# A minibinder for the S1 domain of polyribonucleotide nucleotidyltransferase

The binder covers a patch of strands and adjoining loops on the S1 motif domain of polyribonucleotide nucleotidyltransferase from *Phenylobacterium zucineum*. All structures and binding outcomes here are computed, not measured.

Target sequence: GQIYTGKVVKIVDFGAFVNFFGAKDGLVHVSQISNERVAKVSDVLTEGQQVKVKLLGFDDRGKTRLSMK

Starting binder, 80 residues: SDEEEEEAAELITEAEAKGRKKLAKVFRKFLKYLKGQPKKARRKALRRLRKRIRKNRNADDPEEVSEELADIGNDVYNAQ

Co-folded model of the target and the binder:
């Protein structure tokens, strides 16, 4: 994992989509937002917020998985 | 309403009735997300969700299931 400065572009109940490299968006799952338990993504993240994300890899379909831990 | 959506909702209700409340919440989050998506992106993803609900109805770790289901959400998001 490389680390990028990304921007939160959409918040959903299971996590946040983050634009992290040019036109690429990846998913930060709610379990990957903080070492502390996050009950609601919207309590800790806001659309437009800049965040540091680590590239974890890709899912079975080549879509990007990210972490904020 | 989409028949696939109704079938997924029935499976979630069954899971909750069998005492799988945390799993039902996980499934419900993804159903809610998929219901908000364009029709074109929704049908195939709902079939995948339904299959994953059946596969995981007895799973021990709701968070692991949520991570597995997030791949469906990621695919739908990037297909738009």
């Amino acid at each position: 994992g490389q680390i990028y400065t990304g921007k939160v572009v959409k918040i959903v109940d299971f996590g946040a989509f983050v634009n992290f490299f040019g036109a690429k968006d990846g998913l930060v799952h709610v379990s990957q937002i903080s070492n502390e338990r996050v009950a609601k993504v919207s309590d800790v993240l806001t659309e437009g917020q800049q965040v540091k994300v680590k590239l974890l890899g890709f899912d079975d379909r080549g879509k990007t998985r990210l972490s904020m831990k | 309403s989409d028949e696939e959506e109704e079938e997924a909702a029935e499976l979630i209700t069954e899971a909750e009735a069998k005492g799988r409340k945390k799993l039902a919440k996980v499934f419900r989050k993804f159903l809610k997300y998929l219901k908000g998506q364009p029709k074109k992106a929704r049908r195939k993803a709902l079939r995948r969700l339904r299959k994953r609900i059946r596969k995981n109805r007895n799973a021990d770790d709701p968070e692991e299931v949520s991570e597995e289901l997030a791949d469906i959400g990621n695919d739908v998001y990037n297909a738009q």

The patch has a hydrophobic middle (target V12, F14, F17 and L27), bordered by acidic D13, D25 and D59, polar H29 and S31, and basic R61, K63 and R65. The binder's helix 4 lies across it, helix 2 meets the loop from target V12 to F14, and helix 3 approaches target R61. A script chooses the mutations. Each design is built from and compared with the reference, meaning the best design so far.

## Design 1: F30L, G73T

The way I see it, F30L with G73T is a large predicted loss for binding. In the reference, binder F30 rests against target F14, while G73 on helix 4 grazes target F14 and F17. The mutant has no reliable placement. A branched threonine may crowd the aromatic rings where glycine leaves room, but the two mutations cannot be separated here. The starting design remains the reference.

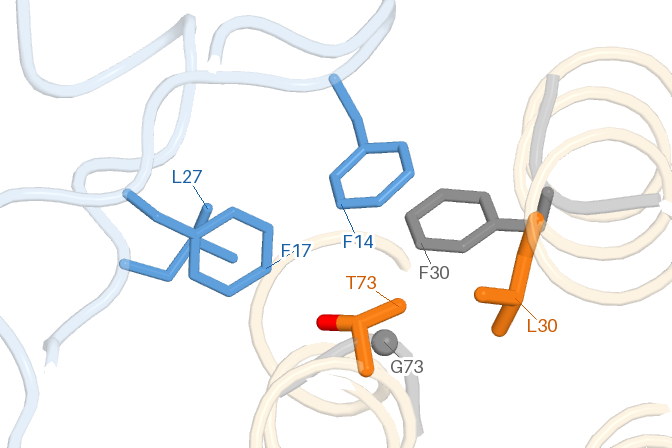
G73T and F30L near target F14, F17 and L27, with old side chains gray, new ones orange and target residues blue. In every panel, a dashed line is a polar contact in that particular model; only those that persist from model to model count as bonds in the text.

## Design 2: D60E, E67K

Relative to the reference, D60E with E67K is predicted to make a better binder. Binder loop position 60 has no lasting target contact as either residue. On helix 4, K67 lies against target H29 as E67 does, but lacks its hydrogen bond to target S31. These contacts do not explain the gain. Both mutations carry forward.

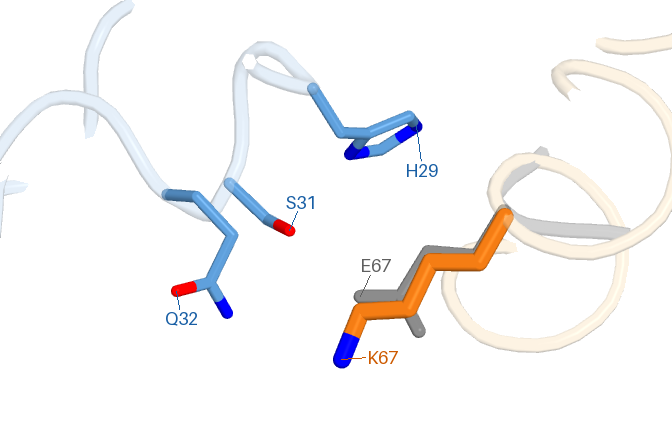
E67K beside target H29, S31 and Q32.

## Design 3: K67R, A70T, Y77E

For mutant K67R/A70T/Y77E, modelled binding is greatly diminished, and the binder's position becomes uncertain. All three sites are on helix 4. In the reference, K67 meets target H29, A70 brushes target F14 and L27, and Y77 lies against target K10, F17 and D25, hydrogen bonding to D25. Glutamate would replace that ring with a negative charge beside an aspartate, one plausible cause among the three. The reference stays.

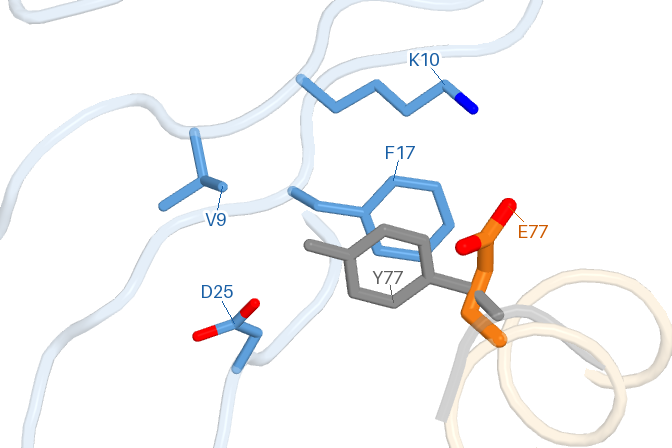
Y77E, laid onto the reference pose, with target V9, K10, F17 and D25.

## Design 4: K67T, D71N

For K67T with D71N, predicted binding is much lower. The short T67 only skims target H29 and S31. On the same helix, N71 removes the like-charge pairing of D71 with target D59, but also gives up the salt bridge to target R65. Binder N74 loses its contact with target F17. I infer that both mutated sites surrender contact without replacing it. Neither mutation is kept.

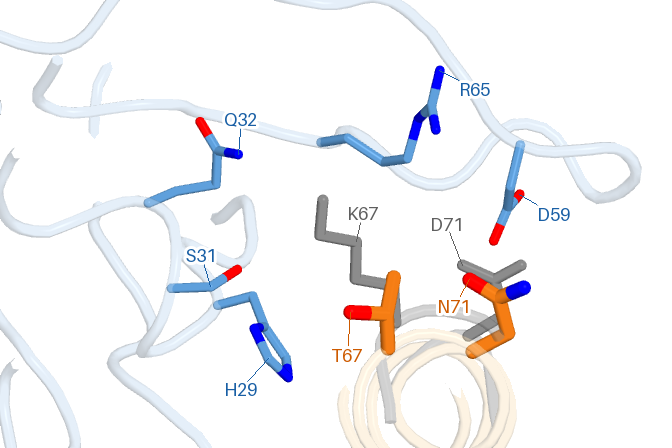
D71N and K67T with target H29, S31, Q32, D59 and R65.

## Design 5: Y33F, K67A

Note: Y33F with K67A is expected to weaken the complex. On helix 2, F33 covers target V12 and F14 just as tyrosine does. A67 makes a backbone hydrogen bond to target H29 but loses lysine's side-chain packing. That lost packing may be the cost, although the missing tyrosine hydroxyl cannot be excluded. The reference holds.

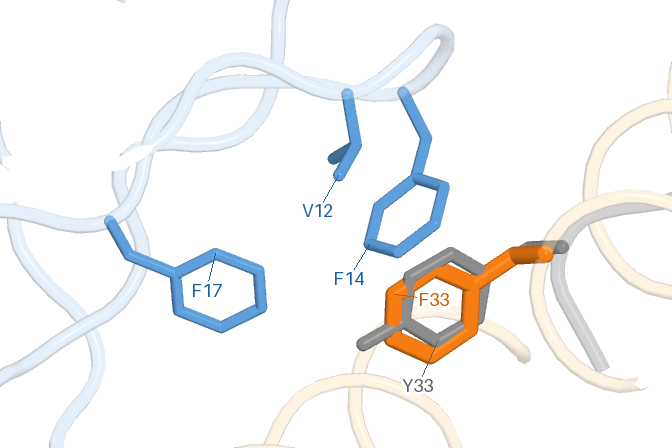
Y33F against target V12, F14 and F17.

## Design 6: E63S, Y77N

As I read it, E63S with Y77N is a large predicted loss, leaving no dependable arrangement of the complex. Binder E63 on helix 4 normally leans on target S31, and Y77 spans target K10, F17 and D25. Both replacements are shorter. Asparagine can still hydrogen bond, but probably cannot cover F17 as a ring does. Both mutations are dropped.

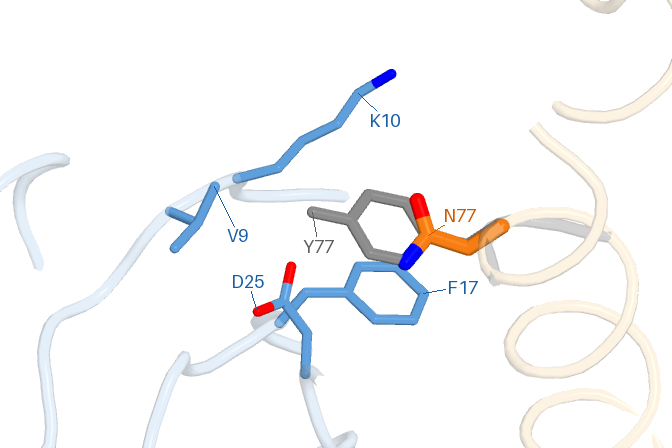
Y77N, laid onto the reference pose, near target V9, K10, F17 and D25.

## Design 7: F30E, D75S

Compared with the reference, F30E with D75S makes a far poorer binder in the prediction, with no settled position on the target. Glutamate puts a charge where binder F30 meets the hydrophobic ring of target F14. Serine removes the helix 4 carboxylate that forms a salt bridge with target R61. Either could be responsible, and neither is retained.

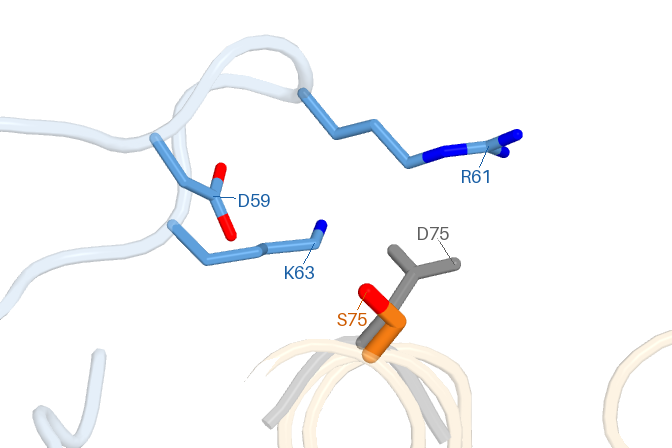
D75S, laid onto the reference pose, near target D59, R61 and K63.

## Design 8: F30W, N74L

For mutant F30W/N74L, computed binding is sharply diminished, and the docking is unreliable. Tryptophan may be too bulky for the space beside target F14. Binder N74, on helix 4, touches target F17, L27 and K63 and hydrogen bonds to the backbone of target T64. Leucine cannot make that bond, though it suits the nonpolar neighbours. The pair leaves the cause open, and the reference stays.

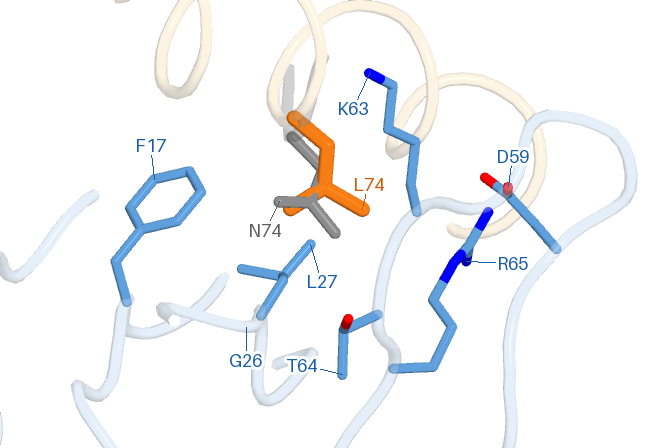
N74L among target F17, G26, L27, D59, K63, T64 and R65.

## Design 9: Y33R, D71P

With Y33R and D71P, predicted binding is far lower, and no trustworthy complex emerges. Arginine replaces the binder ring covering target V12 and F14 with a flexible, charged chain. Proline removes the salt bridge to target R65 and, lacking a backbone NH, probably distorts helix 4. Both mutations are discarded.

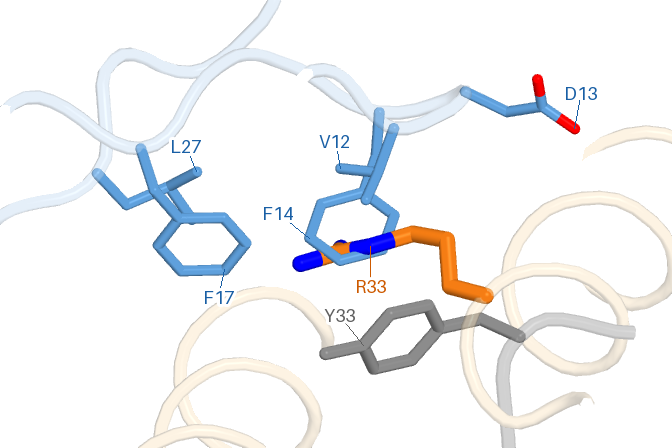
Y33R, laid onto the reference pose, with target V12, D13, F14, F17 and L27.

## Design 10: K29L, K67Q, Y77D

Note: K29L, K67Q and Y77D together are expected to weaken the complex severely. The binder's placement is unresolved. The mutations remove the lysines next to target D13 (binder K29, helix 2) and target H29 (binder K67), and put another acid near target D25. Every design so far without a ring at binder position 77 fares badly, although each carries other mutations. The reference is unchanged.

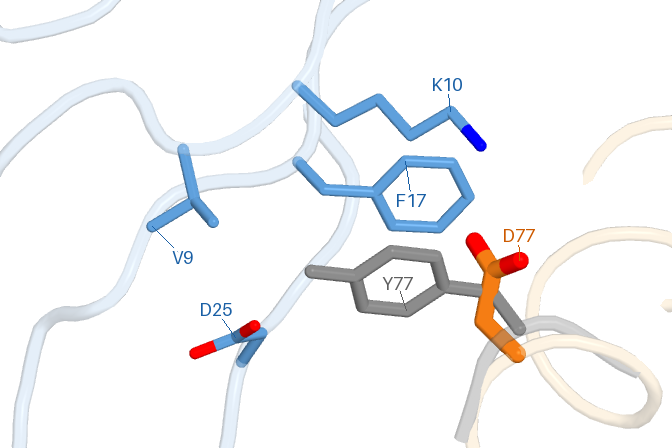
Y77D, laid onto the reference pose, beside target V9, K10, F17 and D25.

## Design 11: E63S, K67Q

To my eye, E63S with K67Q is a large loss for predicted binding. Q67 still lies against target H29, but S63 no longer holds contact with target S31. Across the interface, binder K29 and K32 both lose target D13, and binder K44 comes near the like charge of target R61. This suggests a shift of the whole binder. Neither mutation is kept.

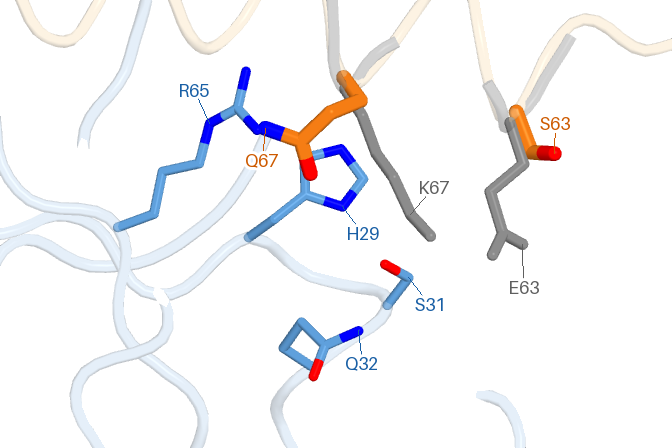
K67Q and E63S with target H29, S31, Q32 and R65.

## Design 12: F30L, Y77H

Relative to the reference, F30L with Y77H gives a better predicted binder. L30 keeps the hydrophobic contact with target F14. H77 preserves tyrosine's contacts with target K10, F17 and D25, including the hydrogen bond, and binder N78 gains a hydrogen bond to the D25 backbone. The smaller ring may let the end of helix 4 settle closer.

Both mutations enter the reference. Since leucine is tolerated here, G73T becomes the likelier cause of the loss in design 1.

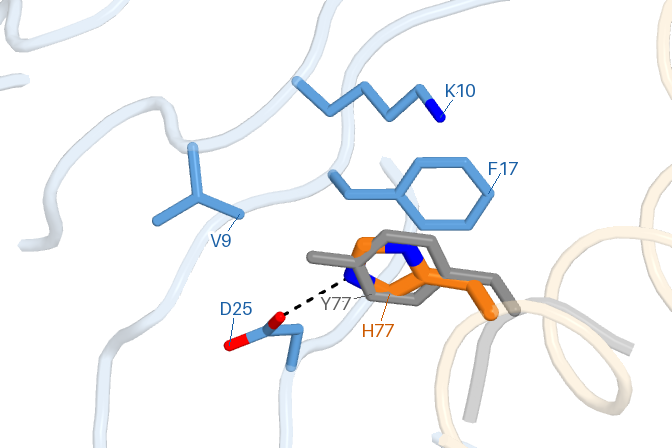
Y77H with target V9, K10, F17 and D25.

## Design 13: K32R, R48K

For mutant K32R/R48K, modelled binding is diminished. On helix 2, R32 retains the salt bridge to target D13. On helix 3, K48 stays near the positive charge of target R61 but loses arginine's packing against it. Arginines can stack despite their like charges, so the mutant may keep the repulsion without the compensation. The reference stands.

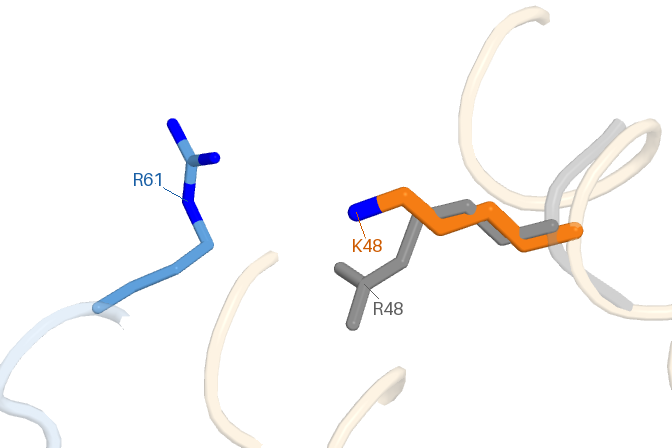
R48K next to target R61.

## Design 14: E64A, D71L, N74L

For E64A, D71L and N74L together, predicted binding is higher. Binder position 64, on helix 4, makes no regular target contact before or after. L71 trades the salt bridge to target R65 for packing against target K63 and R65, and ends the like-charge pairing with target D59. L74 gives up the hydrogen bond to target T64 and nestles among target F17, G26, L27 and K63.

Nearby, binder A70 now rests on target L27, while R48 and D75 lose packing against target R61, and N78 against target K63. I infer that the leucines extend the hydrophobic contact onto the aliphatic stems of the target's basic residues. All three mutations carry forward, and F30W now looks the likelier problem in design 8.

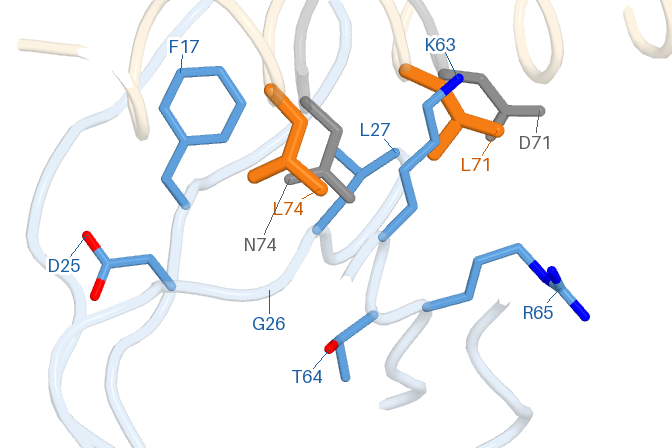
N74L and D71L with target F17, D25, G26, L27, K63, T64 and R65.

## Design 15: E63N, G73F

Note: E63N with G73F is expected to weaken the complex greatly. N63 only brushes target H29 and S31. F73 does reach target F14, but binder K29 and K32 lose target D13, and Y33 loses target F17. The added ring may wedge helix 2 away, which would fit the result with threonine at position 73. However, the D13 contacts also vanish in design 11, which likewise shortens E63. The reference stays.

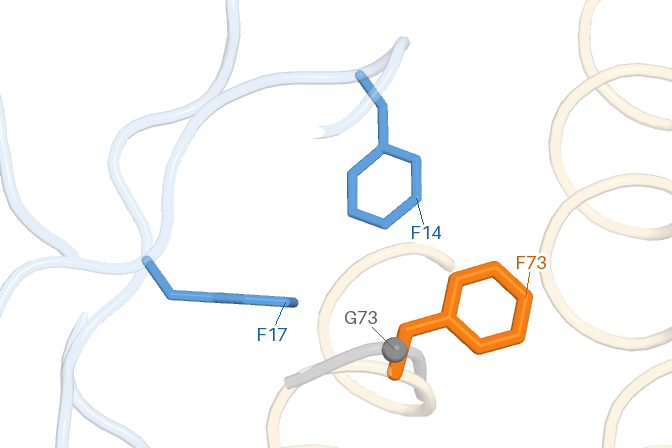
G73F beside target F14 and F17.

## Design 16: E60D, L71D

The way I see it, E60D with L71D is a predicted loss for binding. Binder position 60 still has no stable target contact. D71 recovers the salt bridge to target R65, but sits near the negative charge of target D59 again and loses leucine's packing. Position 71 is the likelier cause, suggesting that nonpolar contact serves better here than a salt bridge with an acidic neighbour. E60 and L71 remain.

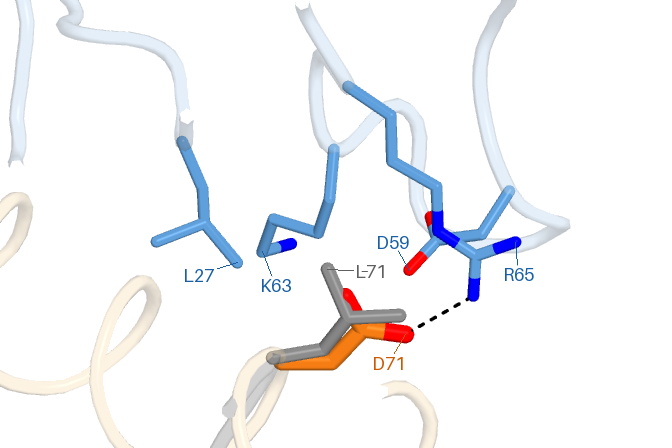
L71D with target L27, D59, K63 and R65.

## Design 17: A70N, D75G

Against the reference, A70N with D75G is predicted to make a much poorer binder, with no well-defined position. Binder A70 fits against target F14 and L27, a nonpolar spot probably ill suited to a larger, polar amide. Glycine removes the salt bridge that D75 now makes with target K63, and may loosen helix 4. Both mutations are dropped.

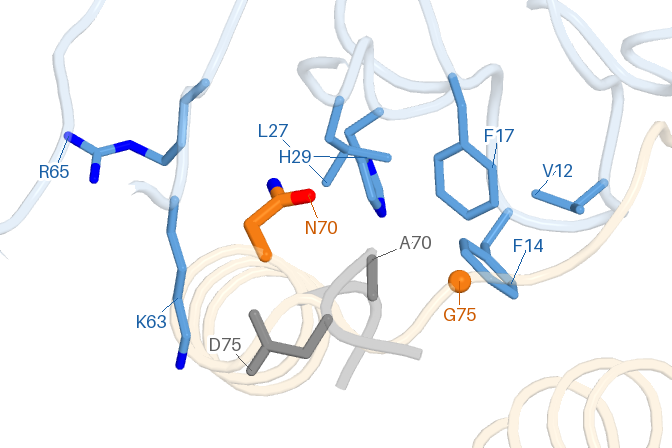
A70N and D75G, laid onto the reference pose, with target V12, F14, F17, L27, H29, K63 and R65.

## Design 18: L74V, H77F

For mutant L74V/H77F, computed binding is strongly diminished. V74 keeps target F17, L27 and K63 but no longer reaches G26. F77 adds contact with target V9 and K10, yet cannot hydrogen bond to D25. Binder Y33 also loses target F17, and A70 loses target L27. The added ring contact apparently does not offset these losses. The reference holds.

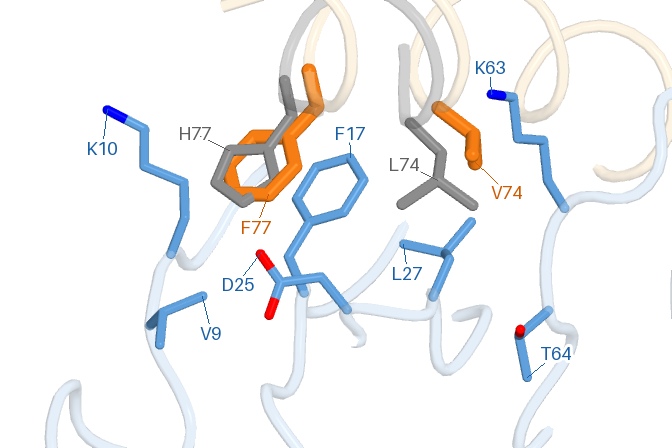
L74V and H77F with target V9, K10, F17, D25, L27, K63 and T64.

## Design 19: K32E, L74V

With K32E and L74V, predicted binding is much lower. E32 loses the salt bridge to target D13, as expected when an acid replaces a base. V74 again misses target G26, and the Y33 and A70 contacts with target F17 and L27 again disappear. The repetition suggests that valine fills this site poorly, though it is never tested alone. Neither mutation is kept.

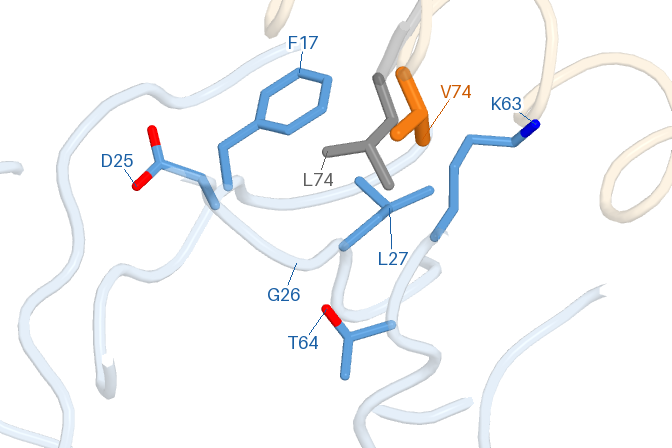
L74V among target F17, D25, G26, L27, K63 and T64.

## What this target wants from a binder

Design 14 is the best overall. It carries F30L, D60E, E64A, E67K, D71L, N74L and Y77H, has a confidently modelled interface, and is predicted to bind far better than the start.

Final sequence: SDEEEEEAAELITEAEAKGRKKLAKVFRKLLKYLKGQPKKARRKALRRLRKRIRKNRNAEDPEAVSKELALIGLDVHNAQ

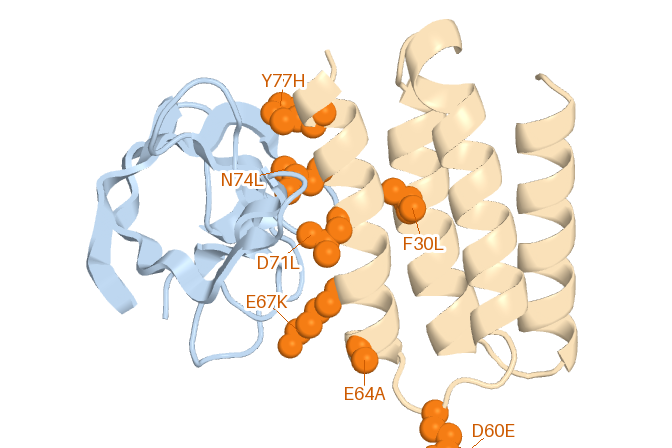
The whole final complex, with the target pale blue, the binder pale orange and side chains that differ from the start as orange spheres.

Every design changes several positions, so preferences for single residues are inferences. The predictions favor a hydrophobic centre on binder helix 4: leucine at 74 against target F17, G26 and L27, leucine at 71 along target K63 and R65, and small residues, A70 and G73, facing target F14. On helix 2, L30 and Y33 complete the cover over target V12, F14 and F17.

At the rim, they favor a hydrogen-bonding ring at binder position 77 for target D25, with histidine in the best design and N78 bonding to the D25 backbone. Binder K32 pairs with target D13, and D75 with target K63. The long side chains of binder E63 and K67 reach target S31 and H29, with S66 hydrogen bonding to H29.

The predictions argue against enlarging binder positions 70 and 73, shortening 63 or 67, or placing valine at 74. They also disfavor charge at 30 or 33, tryptophan at 30, acids at 32 or 77, removal of the acid at 75, and proline within helix 4.